# Changing a minibinder against a Streptomyces thioesterase-like domain

The surface this binder covers consists of an exposed β-strand and a neighbouring helical patch, greasy in the middle and charged around the rim. It belongs to an acyl-CoA thioesterase-like C-terminal domain-containing protein from Streptomyces. All structures and outcomes here come from prediction, and none from measurement.

Target sequence: MLRRRRRPARAARGPGSSAIADRLWLKLDPSTLGWALGQPSGKGEMRAWFGLADGRDADPLSLLLAVDALPPTAFEMGLSGWVPTIELTVHVRAKPAPGPLRVAITTRNLAGGFLEEDAEVWDSADRLVAQSRQLARARLR

Starting binder, 73 residues: HRKRLAFRINLDDDADDDDDFDFVFAIAPADDGDPDDFDVDSLLFVATMRRRPGVTEDDLFDALEALREMLDQ

Here is the predicted structure of the unmutated complex.
């Protein structure tokens, strides 16, 4: 049965909403931060630990955020602009165990003005809990 | 083949515009069970997300909170 389409709840987003860094916790792997030091590696790889800032355990819907929370791999490929996501598909494979998640994103192809960004998310029990692919526009200027 | 659950989310007070949503989620449970009994904590699923250009990760966080509430109903 299809779930009935629902109007979204009015978000409790008021004045002074927190920045995303106040709502989630990221610890980027320094070996994938060359782009931030002006020395992008060209490997199209980015890795981070991920958690919710208030200490809640991640749930399966948190995985939809985790796959998209890191800086884009395009920065490691030497692109400096924001790369809009056109479409993102996530396979949620399990409810994550309590504790921080490990997220790894990669891009292997930049062609025709587009790139893919693949993500894997691993939980504290070393299980693969999510995989995703997104197609994003790359501006080659 | 598999049934999809579609959720359209607008974080703006103008959420009544059907043509201009901040986020659209299409969620397909991985099994062939009763979709009325979908439990996000117990199932594999596939989610496809599209978003309006210019939304932020902060907006995504809010949209997922809204989606969570909708799935609990």
């Amino acid at each position: 049965m299809l779930r009935r389409r629902r109007r979204p709840a009015r978000a409790a987003r008021g004045p002074g909403s927190s920045a995303i860094a106040d709502r989630l916790w990221l610890k980027l792997d320094p070996s994938t931060l060359g782009w931030a030091l002006g020395q992008p590696s060209g490997k199209g790889e980015m890795r981070a630990w991920f958690g919710l800032a208030d200490g809640r355990d991640a749930d399966p819907l948190s995985l939809l955020l985790a796959v998209d929370a890191l800086p884009p791999t395009a920065f490691e490929m030497g692109l400096s602009g924001w790369v809009p996501t056109i479409e993102l598909t996530v396979h949620v494979r399990a409810k994550p165990a309590p504790g921080p998640l490990r997220v790894a994103i990669t891009t292997r192809n930049l062609a025709g003005g587009f790139l893919e960004e693949d993500a894997e998310v691993w939980d504290s029990a070393d299980r693969l809990v999510a995989q995703s692919r997104q197609l994003a526009r790359a501006r080659l200027r | 083949h598999r049934k999809r659950l579609a959720f359209r989310i607008n974080l703006d007070d103008d959420a009544d515009d059907d043509d201009d949503f901040d986020f659209v989620f299409a969620i397909a449970p991985a099994d062939d069970g009763d979709p009325d009994d979908f439990d996000v904590d117990s199932l594999l699923f596939v989610a496809t997300m599209r978003r309006r250009p210019g939304v932020t990760e902060d907006d995504l966080f809010d949209a997922l909170e809204a989606l969570r509430e909708m799935l609990d109903q």

At the start, the binder's third strand pairs with target Leu88, Val90 and Val92 through backbone hydrogen bonds. Its helix lies across target Ile20, Leu61, Leu64 and Leu65. Every change below is to the binder, and each step is compared with the working design, meaning the best so far.

## Step 1: p.Phe45Tyr and p.Asp58Glu

This pair ranks about level with the starting design. Binder Tyr45 hydrogen-bonds to the backbone of target Pro60 but gives up phenylalanine's contact with target Leu61. On the binder helix, Glu58 reaches target Ala19 and loses aspartate's salt bridge to target Arg23. The gains and losses may cancel, and neither change is kept.

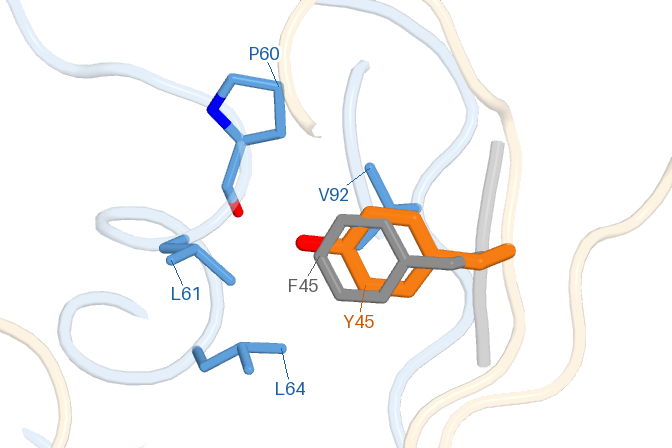
Position 45 in p.Phe45Tyr, with the old side chain gray, the new one orange, and target Pro60, Leu61, Leu64 and Val92 blue. In every panel, a dashed line is a polar contact in that particular model; the discussion ignores those that don't recur across predictions.

## Step 2: p.Phe21Tyr and p.Leu71Met

Predicted binding is essentially unchanged, so the working design stays. Binder loop position 21 has no steady target contact with either ring. The pose shifts, but binder Met71 rests on target Leu61 as leucine did, one flexible hydrophobic group standing in for another.

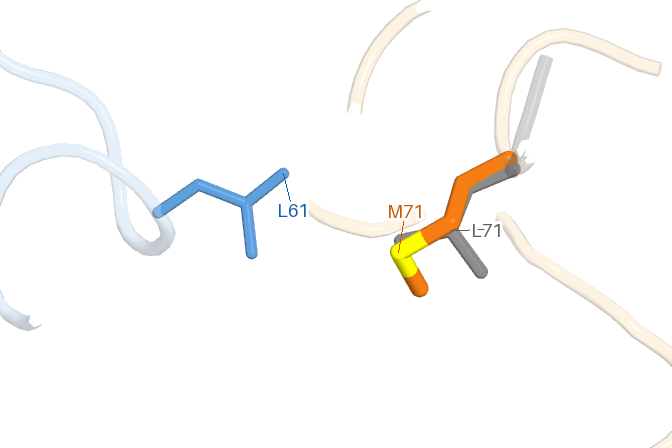
The p.Leu71Met change beside target Leu61, with the old binder overlaid on the new pose.

## Step 3: p.Leu60Gln

This change gives a poorer predicted binder and is dropped. Leu60, in the binder helix, packs against target Leu65, whereas glutamine only grazes target Leu64, Leu65 and Asp68. The pose moves, and binder Leu67 leaves target Leu61. A polar amide probably suits this greasy patch badly.

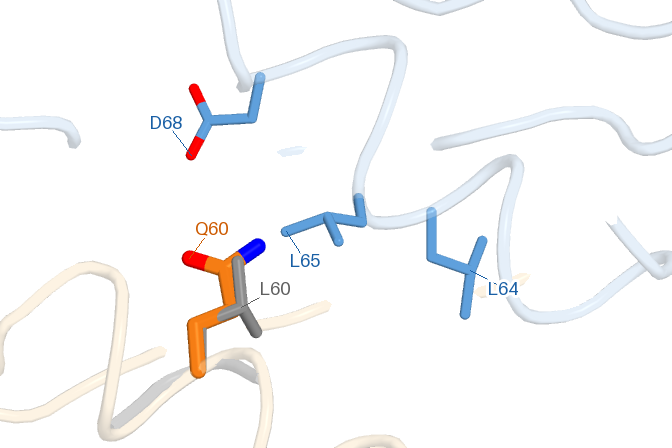
The p.Leu60Gln change near target Leu64, Leu65 and Asp68, with the old binder overlaid on the new pose.

## Step 4: p.Ile9His

The variant ranks lower and is set aside. Neither residue at this position in the binder's first strand contacts the target steadily, yet the pose shifts and binder Leu71 loses target Leu61. The effect may be indirect, perhaps through the binder's own packing.

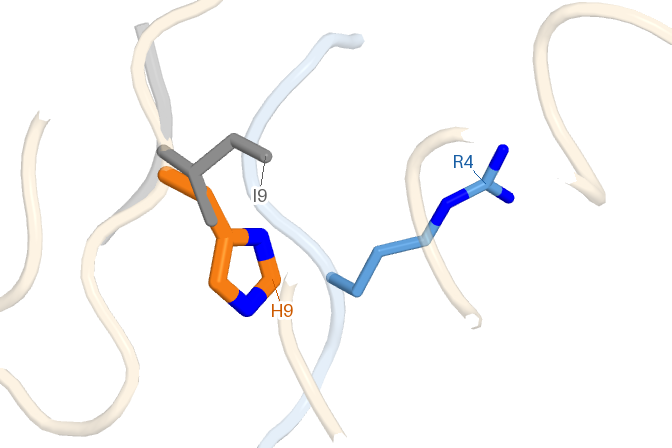
The p.Ile9His change and target Arg4, with the old binder overlaid on the new pose.

## Step 5: p.Val46Thr and p.Glu57Leu

Together these are predicted to strengthen binding, and both enter the working design. Binder Thr46 keeps valine's branched shape and its packing on target His91, while adding a hydrogen bond to it.

In the binder helix, Glu57 touched target Ile20 but sat near the like charge of target Asp68. Leucine removes that repulsion and nestles among target Ile20, Leu24, Leu65 and Ala69. Binder Arg51 also gains a backbone bond to target Ile86. Both changes make chemical sense, but their shares cannot be separated.

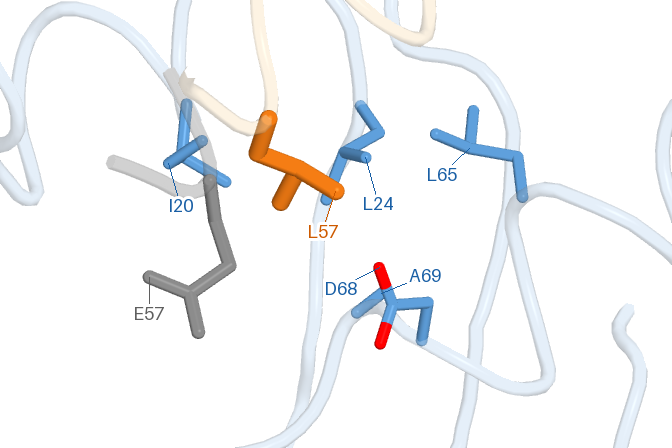
The p.Glu57Leu change among target Ile20, Leu24, Leu65, Asp68 and Ala69.

## Step 6: p.Thr46Lys

By the model, this version is less likely to bind, so threonine stays. Binder Lys46 lies against target Thr89 and His91, but the hydrogen bond to the histidine disappears and the pose shifts. Losing that bond, or threonine's preference for strands, could be responsible.

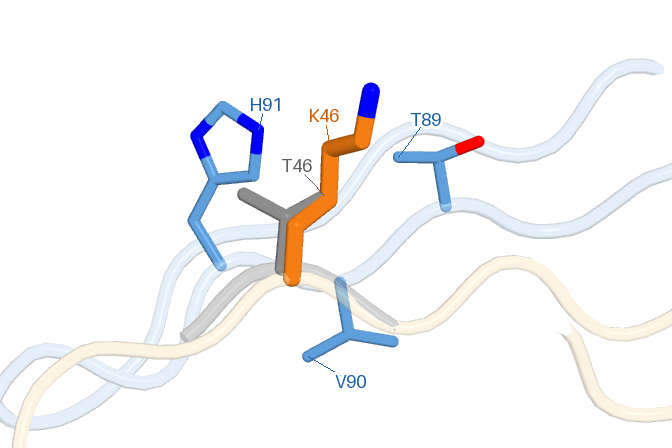
The p.Thr46Lys change beside target Thr89, Val90 and His91.

## Step 7: p.Leu5Phe

The ranking hardly moves, and the change is not kept. Leu5, in the binder's first strand, only brushes target Met1, and phenylalanine finds no lasting partner. Binder Leu57 also loses target Leu24, at no evident cost.

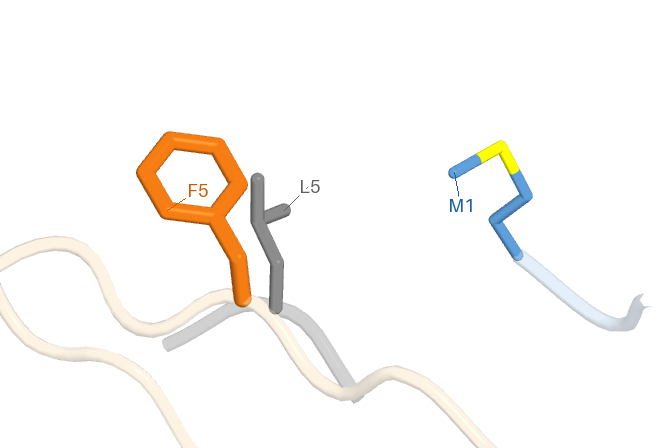
The p.Leu5Phe change with target Met1.

## Step 8: p.Leu44Ile and p.Leu60Met

The pair is predicted to weaken binding and is discarded. Binder Ile44, in the loop before the pairing strand, still leans on target Arg93, and binder Met60 touches target Leu64 as well as Leu65. However, the pose shifts: binder Phe25 leaves target Leu64, and binder Arg51 loses its backbone bond to target Ile86. Either change could be the cause.

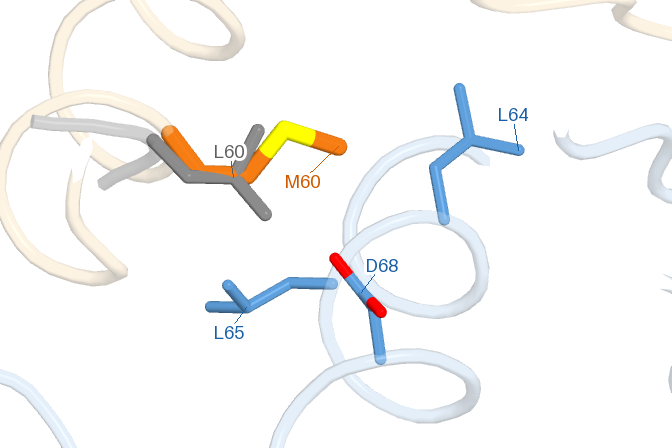
The p.Leu60Met change near target Leu64, Leu65 and Asp68.

## Step 9: p.Ala6Val and p.Met49Arg

This combination ranks below the working design, which stands. Binder position 6 loses a faint contact with target Met1. In the pairing strand, binder Arg49 keeps methionine's packing and backbone bond with target Leu88 and adds a salt bridge to target Asp68. The pose moves, and binder Phe25 loses target Leu64. Placing a charge beside leucines may cost more than the bridge repays, though the valine could also contribute.

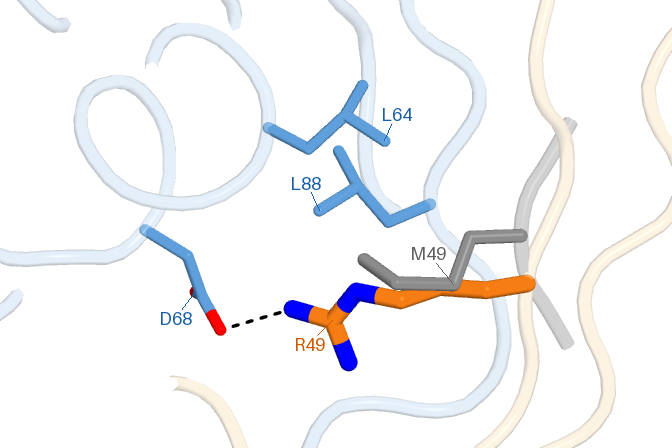
The p.Met49Arg change with target Leu64, Asp68 and Leu88.

## Step 10: p.Leu64Tyr and p.Met70Phe

The result is a far poorer predicted binder, and neither change survives. Binder Leu64 sat on target Leu64 and Leu65. Tyrosine turns instead toward target Leu61 and hydrogen-bonds to target Asp59 and Ser62. Further along the helix, binder position 70 trades packing on target Arg3 for a glancing contact with target Met1.

In the shifted pose, binder Leu57 also loses target Leu65. The bulky rings plausibly unseat the helix, though neither is tested alone.

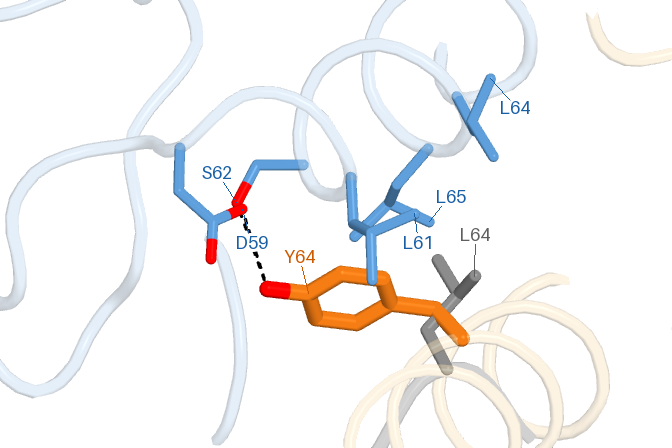
The p.Leu64Tyr change among target Asp59, Leu61, Ser62, Leu64 and Leu65.

## Step 11: p.Gly33Val and p.Met49Ile

With these changes the design is more likely to bind, by the model, and both are carried forward. Binder loop position 33 makes no steady target contact before or after. Binder Ile49 keeps the packing and backbone bond with target Leu88.

As the pose adjusts, binder Leu43 reaches target Ala94, binder Leu44 forms a backbone bond with target Val92, and binder Arg50 meets target Ile86. Strand-favoring isoleucine may firm up the pairing, but the valine could share the credit.

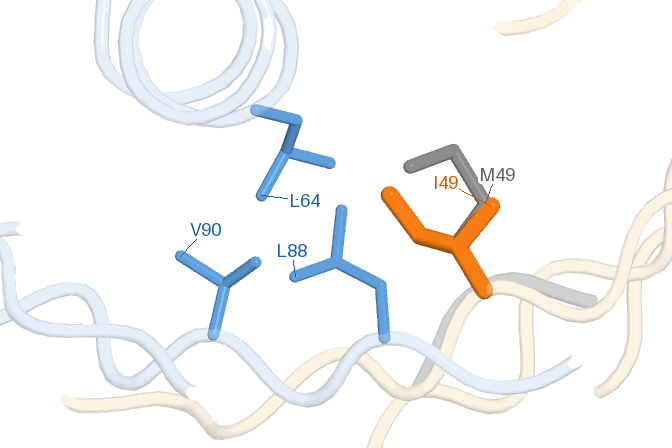
The p.Met49Ile change beside target Leu64, Leu88 and Val90.

## Step 12: p.Ala47Val

The model rates this about as likely to bind, and alanine remains. Binder Val47 makes the same packing contact with target Leu64 and the same backbone bond with target Val90. Binder Leu71 regains target Leu61, while binder Leu43 and Leu44 lose some contacts. The extra bulk seems tolerated without helping.

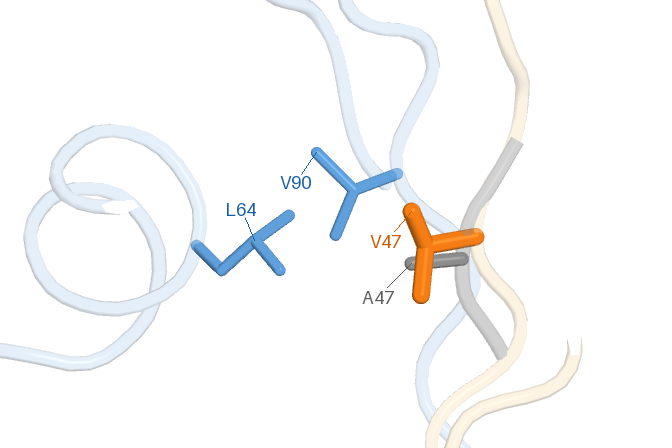
The p.Ala47Val change with target Leu64 and Val90.

## Step 13: p.Leu44Pro

This change ranks higher and joins the working design. Binder Pro44 still packs on target Arg93 but, lacking an amide hydrogen, gives up the backbone bond to target Val92. A salt bridge from binder Asp41 to target Lys95 also goes. In exchange, binder Leu43 settles onto target Pro60 and Val92. Proline's rigid ring may hold the loop in a shape that favors this packing.

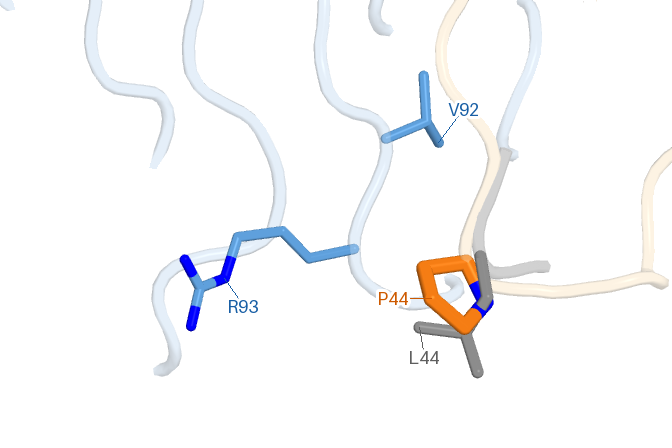
The p.Leu44Pro change beside target Val92 and Arg93.

## Step 14: p.Ala15Arg and p.Asp32Gly

No clear difference in predicted binding follows, and the pair is left out. Both positions lie in binder loops without steady target contacts, and the new arginine merely skims target Arg6.

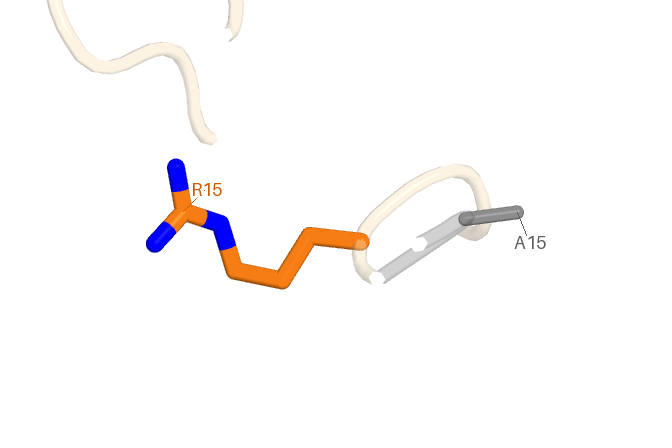
The p.Ala15Arg change, with the old binder overlaid on the new pose and no target residue near enough to draw.

## Step 15: p.Asp58Ser

This is a comparable predicted binder, so aspartate stays. Binder Ser58 gives up packing on target Ile20 and Arg23 and the salt bridge to that arginine, but still hydrogen-bonds to it. In the shifted pose, binder Asp59 pairs with target Arg13, which may compensate.

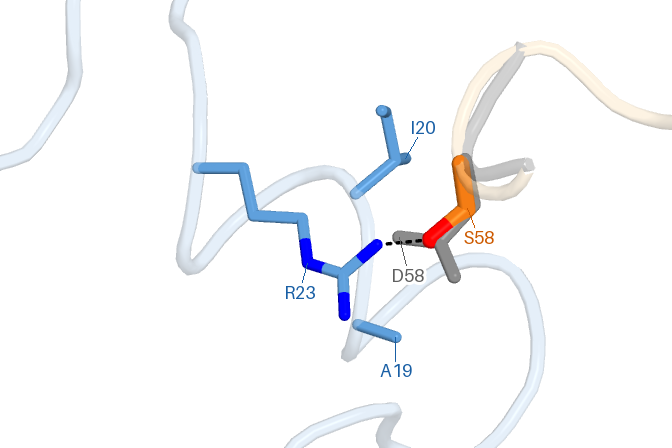
The p.Asp58Ser change near target Ala19, Ile20 and Arg23, with the old binder overlaid on the new pose.

## Step 16: p.Lys3His and p.Asp20Asn

The variant ranks alongside the working design and does not replace it. These binder loop positions have no steady target contact in either form, so their charges appear to matter little.

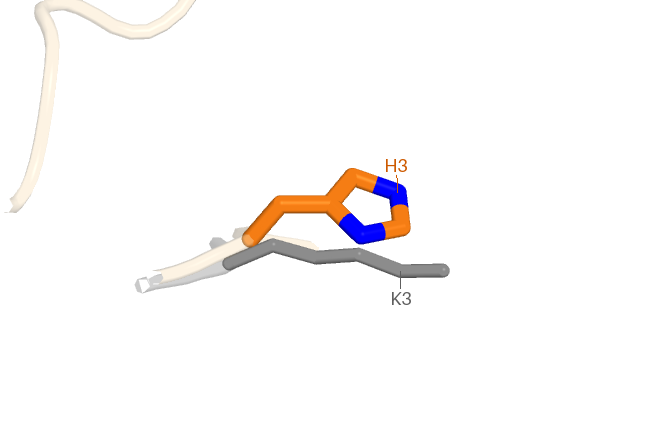
The p.Lys3His change, with the old binder overlaid on the new pose and no target residue within drawing range.

## Step 17: p.Ala47Gln and p.Asp58Glu

These changes are predicted to weaken binding and are not adopted. Binder Gln47 keeps alanine's contacts but puts a polar group against target Leu64, which binder Phe25 now leaves. Binder Glu58 packs on target Ala19, Ile20 and Arg23 without aspartate's salt bridge, and binder Arg51 loses its backbone bond to target Ile86. Because Glu58 was tolerated in step 1, glutamine is the likelier cause, although the background differs.

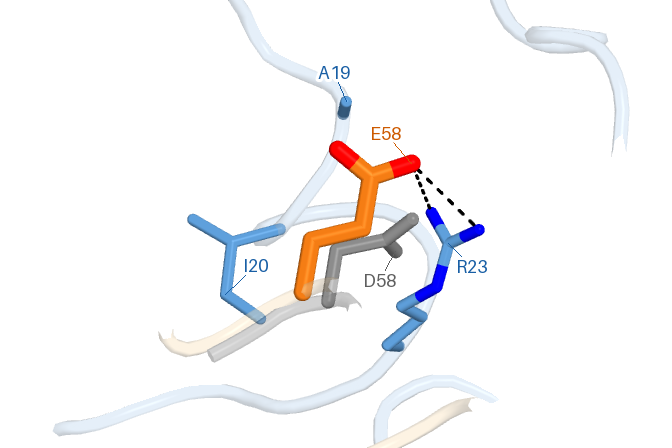
The p.Asp58Glu change with target Ala19, Ile20 and Arg23.

## What the target wants from a binder

The best design is the one from step 13, carrying p.Gly33Val, p.Leu44Pro, p.Val46Thr, p.Met49Ile and p.Glu57Leu. It ranks far above the start, with a confidently predicted interface.

Final binder: HRKRLAFRINLDDDADDDDDFDFVFAIAPADDVDPDDFDVDSLPFTATIRRRPGVTLDDLFDALEALREMLDQ

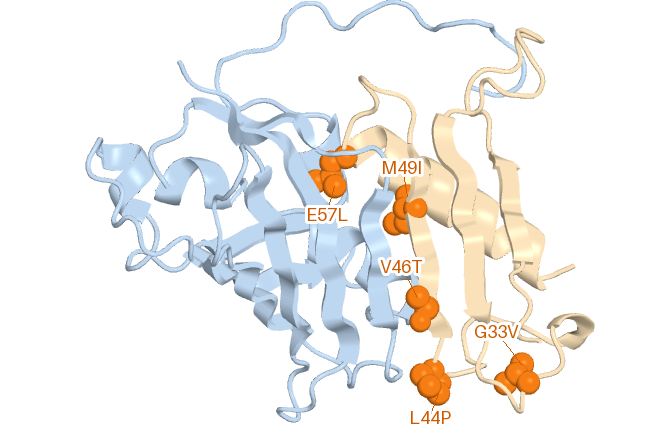
The whole final complex, with the target pale blue, the binder pale orange, and side chains that differ from the start as orange spheres.

The predictions favor a binder strand paired along target Ile86 to Val92. It carries an aromatic ring at 45, threonine at 46 facing target His91, a small nonpolar residue at 47 and a branched hydrophobic one at 49. Proline at 44 leads into it, with binder Leu43 packed against the target.

On the binder helix, they favor leucines at 57, 60 and 64, alongside Phe61, covering the patch around target Ile20, Leu64 and Leu65. Charge fits at the rim, where binder Arg51, Asp62, Glu65 and Arg68 meet target Asp68, Arg23, Arg56 and Asp59 respectively. The salt bridge from binder position 58 appears dispensable.

The modelled results argue against polar or charged groups on the leucine patch, an acid near target Asp68, lysine at binder position 46, histidine at 9, and bulky rings at 64 and 70 together. Extra polar bonds do not appear to make up for disturbed hydrophobic packing.